The target was a DUF1036 domain-containing protein from Hyphomicrobiales.

Target sequence: MRWLVGAVLAGCVALPGTASAQNSNLNAIRVCNQTSKSISVAKASATGQTEKGKPIFMSQGWYTLAPSECNVLWQAPFVTRYYYVYAESSGSHWSGNYPMCVSDKAFRIADNQCAQGYKRRMFNEIDTRGKSGMFTYNFQGR

Starting minibinder sequence: LERLIEDFYREQFQYNEQRNDLKLRLLQQDISEAERARVEAEIKRLERDYRKKKREFEREVARRLQ

Predicted starting complex, target first:
Amino acid sequence: MRWLVGAVLAGCVALPGTASAQNSNLNAIRVCNQTSKSISVAKASATGQTEKGKPIFMSQGWYTLAPSECNVLWQAPFVTRYYYVYAESSGSHWSGNYPMCVSDKAFRIADNQCAQGYKRRMFNEIDTRGKSGMFTYNFQGR
Amino acid sequence: LERLIEDFYREQFQYNEQRNDLKLRLLQQDISEAERARVEAEIKRLERDYRKKKREFEREVARRLQ
Repeated sequence: MRWLVGAVLAGCVALPGTASAQNSNLNAIRVCNQTSKSISVAKASATGQTEKGKPIFMSQGWYTLAPSECNVLWQAPFVTRYYYVYAESSGSHWSGNYPMCVSDKAFRIADNQCAQGYKRRMFNEIDTRGKSGMFTYNFQGR
Repeated sequence: LERLIEDFYREQFQYNEQRNDLKLRLLQQDISEAERARVEAEIKRLERDYRKKKREFEREVARRLQ
């Protein structure tokens, strides 16, 4: 097997790799703003492509949530195991450990290098394993 | 009730993605004033239609829980 040309041509070949970790029990991921502030949410997930052996992520935003508002960010089918969310407000942020690219205006970025005009933000990881139905990620206030 | 909720989640997800796509079109450097106006009008139409669907969903959920 010196060449895998056939596998490359499939584009979205989820075989045999690590993760056909598709979670058939999970229907949706929503986020909820449990703060007293309006928040701006960004989401990210792997594109399925790699660069130098590292996954390329697509980040997208902004989704504005008023206090107590919820919104669905992903719906089945779930083709990857991990999904990423980030939120910010004036002077506050809800961050994790996963760097992704954002922009000040609406964006959809599939560039791990955060080229000119993009900023890097630290996203929270959502592991879909063991989740079912509609999973809710809550941004909680301080 | 489960099917009603799942249908609404699908509508909400589609709305969010469509709205984001339209917002991205507004940022295109070569967008004309005429195209900007058309995209802004489409966003407002989309928002209005979504608010209506959300209200109808909320009423139907309340009715089924009574």

All structures and outcomes described here were computed, and none was measured in an experiment.

In the Q12Y+L27F variant, predicted binding was much weaker than in the starting design, which remained the running best. Binder Q12 had hydrogen-bonded to target N71 and the V72 backbone, while binder L27 had rested against the target loop residues K105 and A106. The variant could not be placed reliably on the target. An aromatic ring may have suited the polar contacts at position 12 poorly, but the two substitutions were not separated.

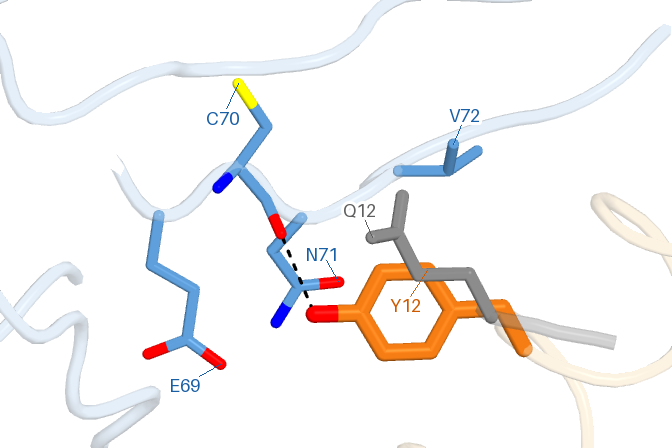
Q12Y is shown near target N71 and V72, with the old side chain in gray, the new one in orange and target residues in blue. Here and below, any dashes link polar atoms that lie close in one sampled model; the text counts only contacts that most of the models share.

N16V gave a binder predicted to be about as tight as the running best and was not kept. Valine lost the asparagine's hydrogen bonds to target N71 and the V72 backbone but lay against Y63 and N71. Nearby, binder N20 exchanged its contacts with target Q60 for packing against Y63. The hydrogen bonds at position 16 therefore appeared dispensable.

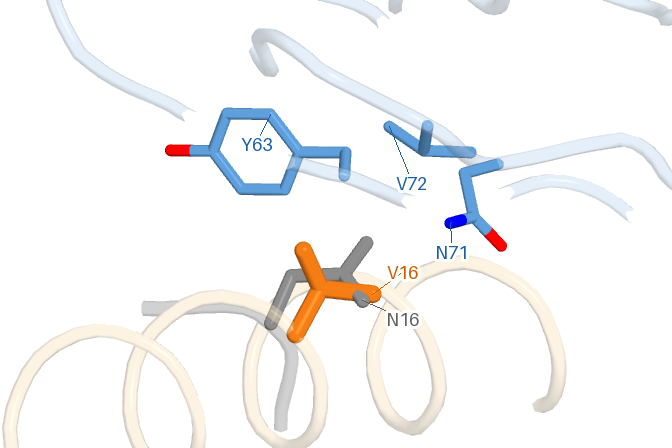
N16V is shown with target Y63, N71 and V72.

With K23E, predicted binding was essentially unchanged, and the running best stood. Both side chains only grazed target A106, which probably explains why reversing the charge mattered little. Binder N20 gained a hydrogen bond to target R108 without evident benefit.

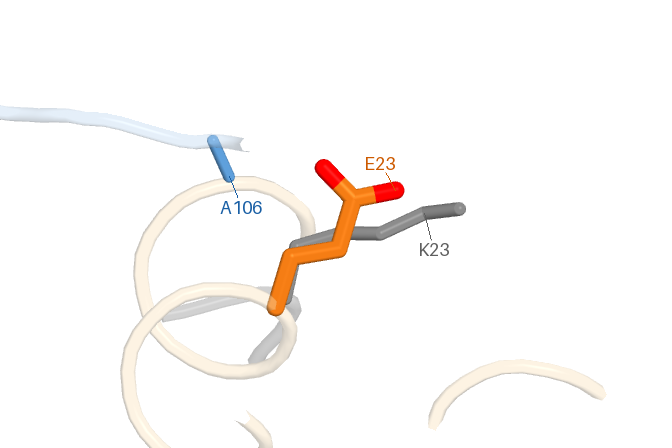
K23E is shown beside target A106.

The L24W variant lost predicted affinity and was discarded. Binder L24 had packed against target A106, F107 and R108, where a loop meets a strand. No dependable binding geometry emerged with tryptophan, suggesting that its rigid indole was too large for a site that accommodated leucine.

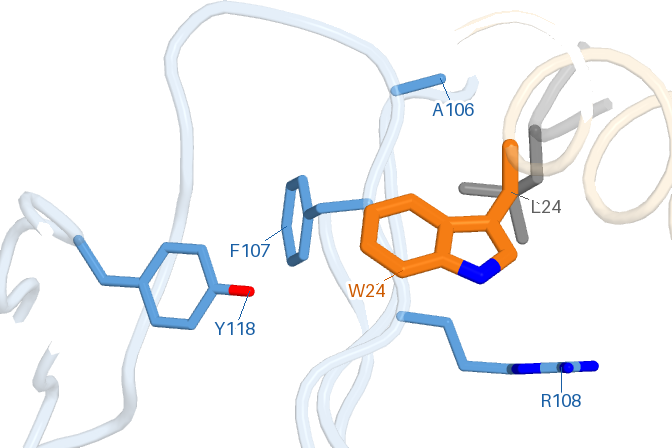
L24W is shown with target A106, F107, R108 and Y118.

In the Y9W variant, modelled binding was about as strong as in the running best, and the substitution was not adopted. Tryptophan covered the same hydrophobic target residues as tyrosine, V72 and M134, so the larger ring found no new partners.

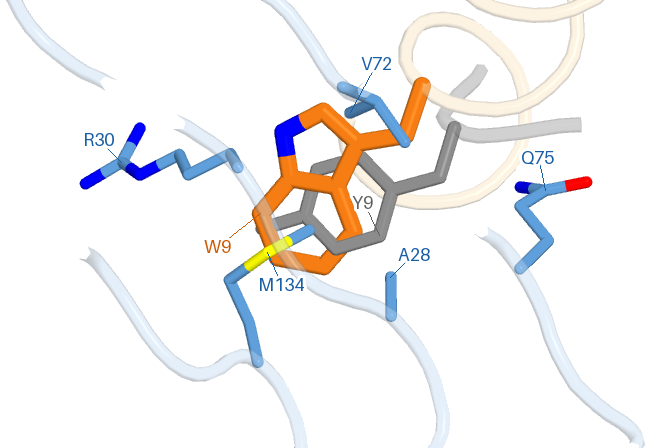
Y9W is shown with target R30, V72 and M134.

Q12L+F13T gave a looser predicted binder than the running best and was dropped. Leucine could not reproduce the hydrogen bonds of binder Q12, and threonine removed the ring that had lain across target L73, W74 and Q75. Either loss could have weakened the hold on this strand, but the variant's placement was too uncertain to tell.

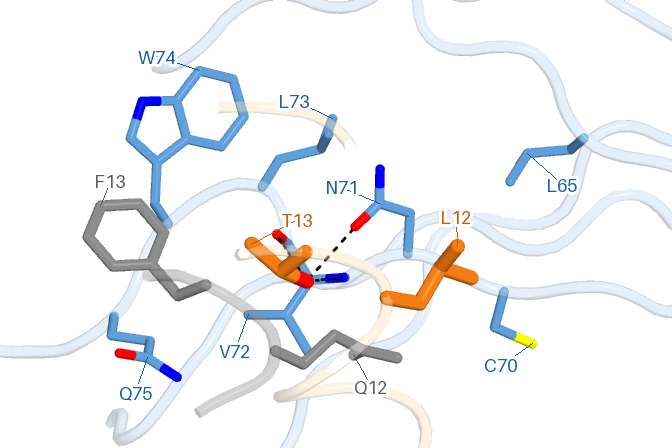
Q12L+F13T is shown with target N71, V72, L73, W74 and Q75.

With Q12W+N16L, predicted binding deteriorated sharply, leaving the running best in place. Both binder amides that had hydrogen-bonded to target N71 and the V72 backbone became hydrophobic groups, and no reliable complex was obtained. Since valine had been tolerated at position 16, tryptophan at position 12 was the likelier cause.

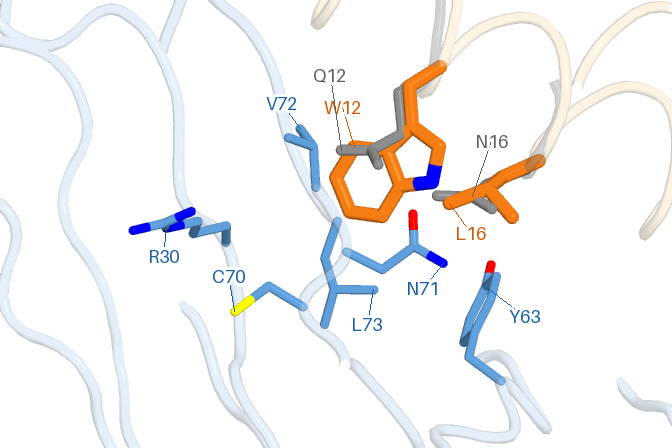
Q12W+N16L is overlaid on the earlier design's pose, near target Y63, N71 and V72.

The N16F variant roughly kept its predicted affinity and was not carried forward. Like valine, phenylalanine gave up the asparagine's hydrogen bonds and packed against target Y63 and N71. This site seemed to accept side chains of quite different sizes.

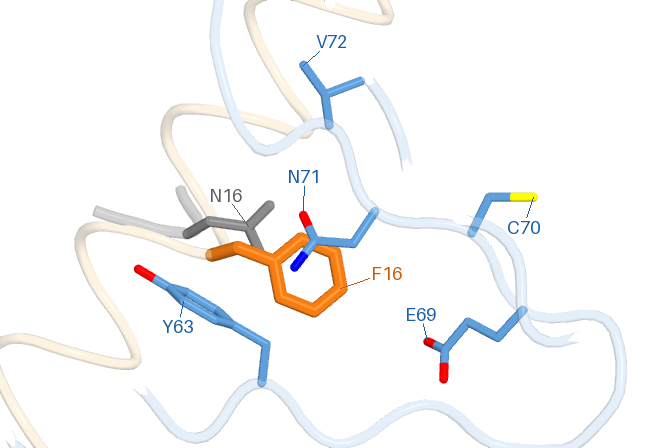
N16F is shown with target Y63, N71 and V72.

In the Q12Y+N20S variant, computed binding was far weaker than in the running best, and neither substitution was kept. Binder N20 had hydrogen-bonded to target Q60 and the G61 backbone, which serine may have been too short to reach. The new contacts could not be assigned with confidence. Both variants containing Q12Y had now fared badly, casting suspicion on tyrosine without isolating its effect.

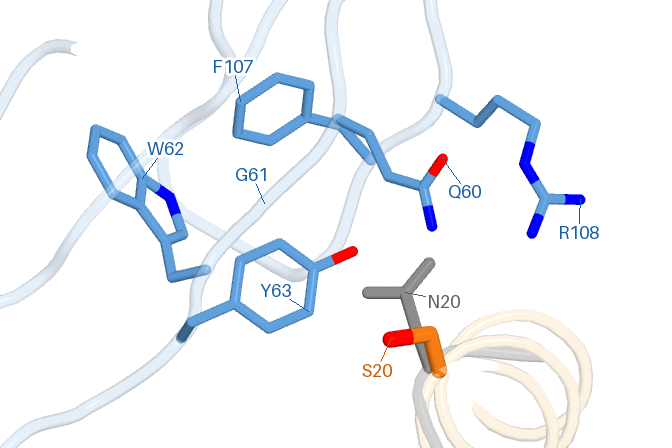
N20S is overlaid on the earlier design's pose, near target Q60, G61 and Y63.

Q12N gave a much tighter predicted binder and became the running best. Asparagine, one methylene shorter than glutamine, preserved the hydrogen bonds to target N71 and the V72 backbone while shedding the packing against those residues. Binder N16 also switched from hydrogen bonding to packing at target N71. The shorter, less flexible amide may have fitted better between the binder helix and the target strand, although the contacts alone did not explain so large a gain.

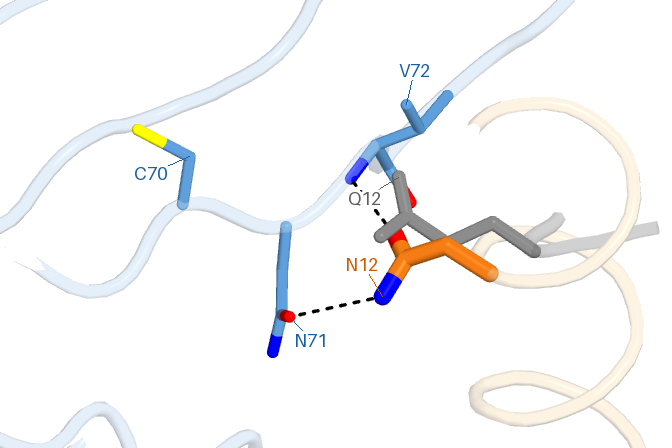
Q12N is shown with target C70, N71 and V72.

With K23F added to the Q12N design, predicted binding stayed about the same, and lysine was retained. Phenylalanine, like lysine, made only glancing contact with target A106, so its hydrophobic surface apparently went unused.

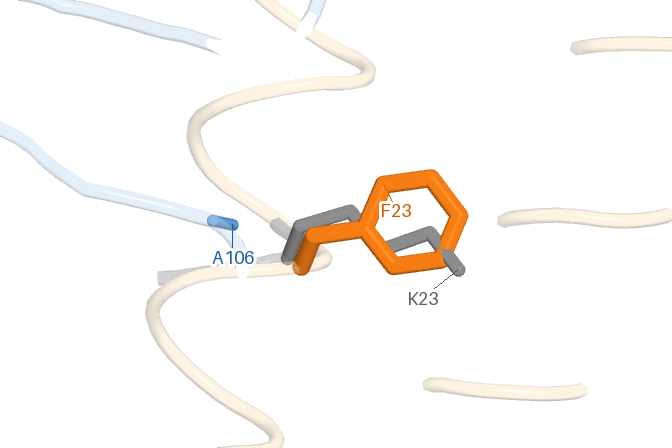
K23F is shown beside target A106.

The N20H variant gained predicted affinity and became the running best, with Q12N retained. In the preceding best design, binder N20 had hydrogen-bonded to the target G61 backbone and touched Y63. Histidine kept both interactions, added a hydrogen bond to the target F107 backbone, and packed against Q60, G61 and R108. Binder N12 also picked up packing against target N71. With two ring nitrogens and a broader surface, imidazole probably helped by bridging two target segments distant in sequence.

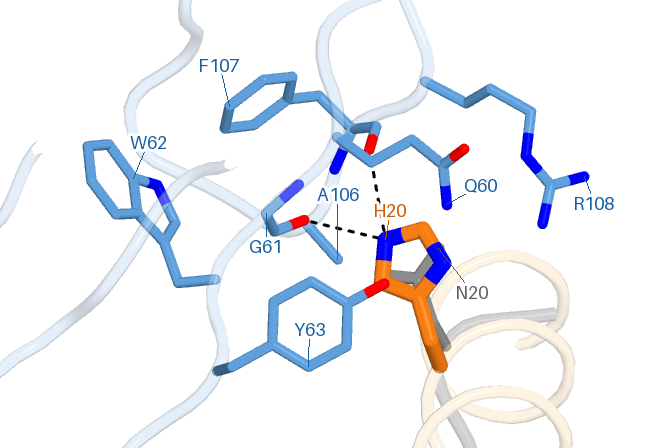
N20H is shown with target Q60, G61, Y63, F107 and R108.

In the Y9W+R10K variant, predicted binding was stronger than in the running best, and both substitutions were carried forward. Binder W9 kept the tyrosine's contacts with target V72 and M134 and extended to R30 and C70. Binder K10 only brushed target Q75, against which arginine had packed, and binder N12 lost its packing against target N71. The wider reach of the indole may have contributed. However, Y9W alone had been neutral in the starting design, so the gain could have depended on R10K or on the substitutions accepted in between.

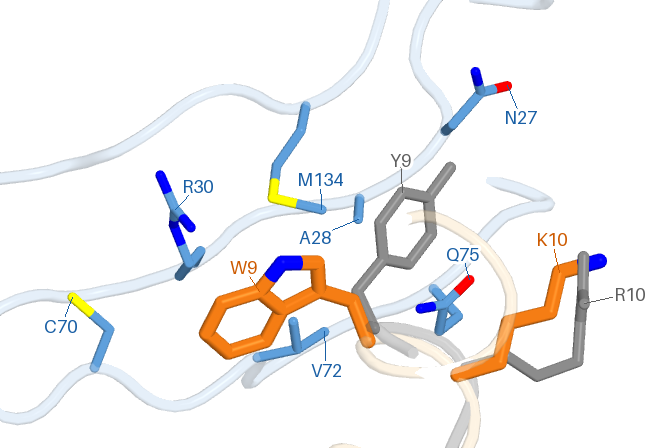
Y9W+R10K is shown with target R30, C70, V72, Q75 and M134.

D21E+L24H gave a far looser predicted binder than the running best and was rejected. Binder E21 preserved the salt bridge to target R108, but binder H24 touched only target F107, losing the leucine's contacts with A106 and R108, and the binder shifted on the target. Poorer packing by the polar ring was a plausible cause, although the longer acidic side chain could also have contributed.

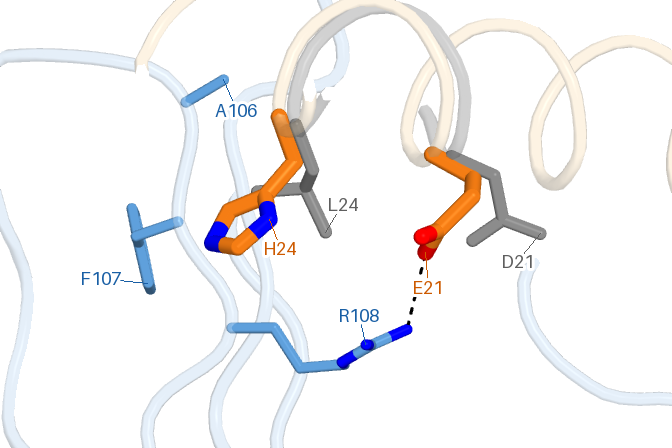
D21E+L24H is shown with target A106, F107 and R108.

With H20M, predicted binding held about steady, and histidine stayed in the running best. Methionine lost both backbone hydrogen bonds and the contact with target R108 but lay along target Q60, G61, W62 and Y63. Binder E17 gained a hydrogen bond to target Q60. These contacts may have offset the losses, suggesting that filling this site mattered as much as hydrogen bonding within it.

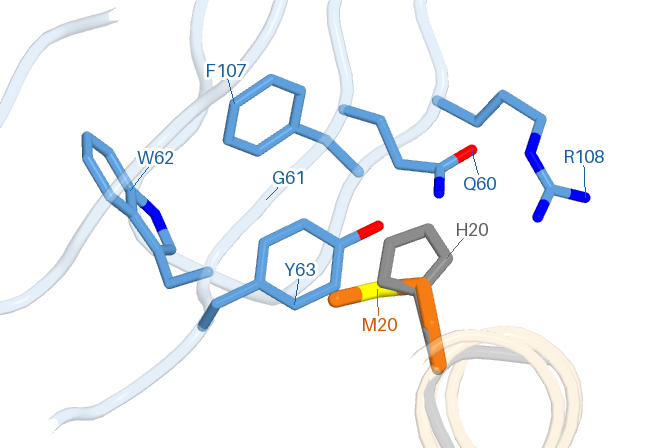
H20M is shown with target Q60, G61, W62, Y63 and F107.

The K23T variant kept about the same predicted affinity and was not adopted. Threonine settled against target A106, which lysine had scarcely reached. As with glutamate and phenylalanine, the result suggested that position 23 contributed little.

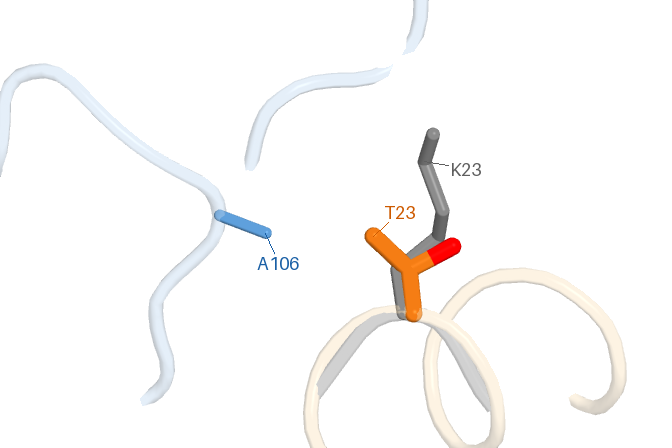
K23T is shown beside target A106.

In the N12T+L24E variant, predicted binding was much weaker than in the running best, and the pair was discarded. The variant had no well-defined placement on the target. Threonine lacked the amide that had hydrogen-bonded to target N71 and the V72 backbone, while glutamate introduced a charge where leucine had packed against target A106, F107 and R108. Either change could have accounted for the loss.

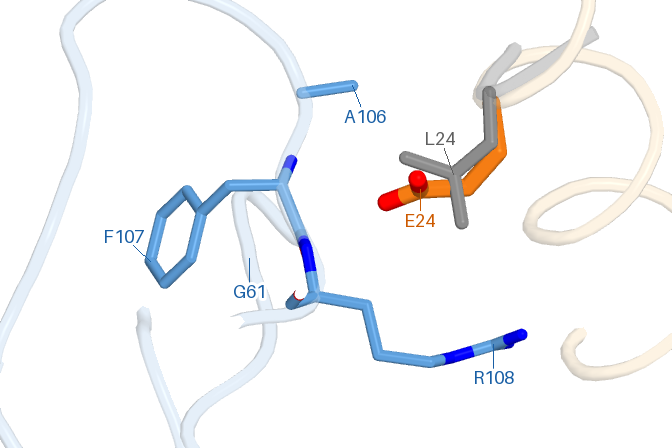
L24E is overlaid on the earlier design's pose, near target A106, F107 and R108.

The best design overall carried Y9W+R10K+Q12N+N20H. Its interface was modelled with confidence, and its predicted binding was far better than that of the starting design.

Final sequence: LERLIEDFWKENFQYNEQRHDLKLRLLQQDISEAERARVEAEIKRLERDYRKKKREFEREVARRLQ

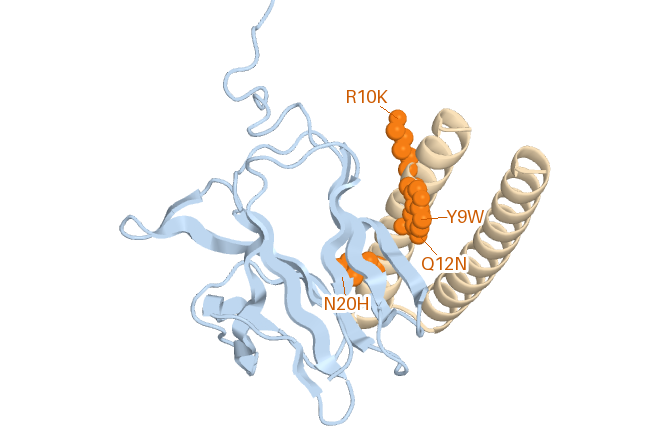
The final complex is shown with the target in pale blue, the binder in pale orange and the side chains that differ from the start as orange spheres.

The predictions favored a binder whose first helix lay across the target's strands and reached the K105–A106 loop. The clearest preference was for a short amide at binder position 12, hydrogen-bonding to target N71 and the V72 backbone. Position 20 favored histidine or methionine, both large enough to fill the site beside target Q60, G61 and Y63. At position 24, leucine against target A106, F107 and R108 fared best.

The rest of the modelled interface used aromatic side chains at binder position 9, over target R30, C70, V72 and M134, and at position 13, along target V72 to Q75. Acidic binder residues E17 and D21 formed salt bridges with target K43 and R108, respectively, and binder L27 covered the target loop. Positions 13, 17, 21 and 27 were never changed alone, so their importance was inferred mainly from contacts. Position 16 accepted asparagine, valine or phenylalanine, and position 23 tolerated every replacement tried.

The predictions disfavored tryptophan at position 24. They also disfavored every variant with histidine or glutamate there, or with an aromatic residue, leucine or threonine at position 12, although each of these came with a second substitution.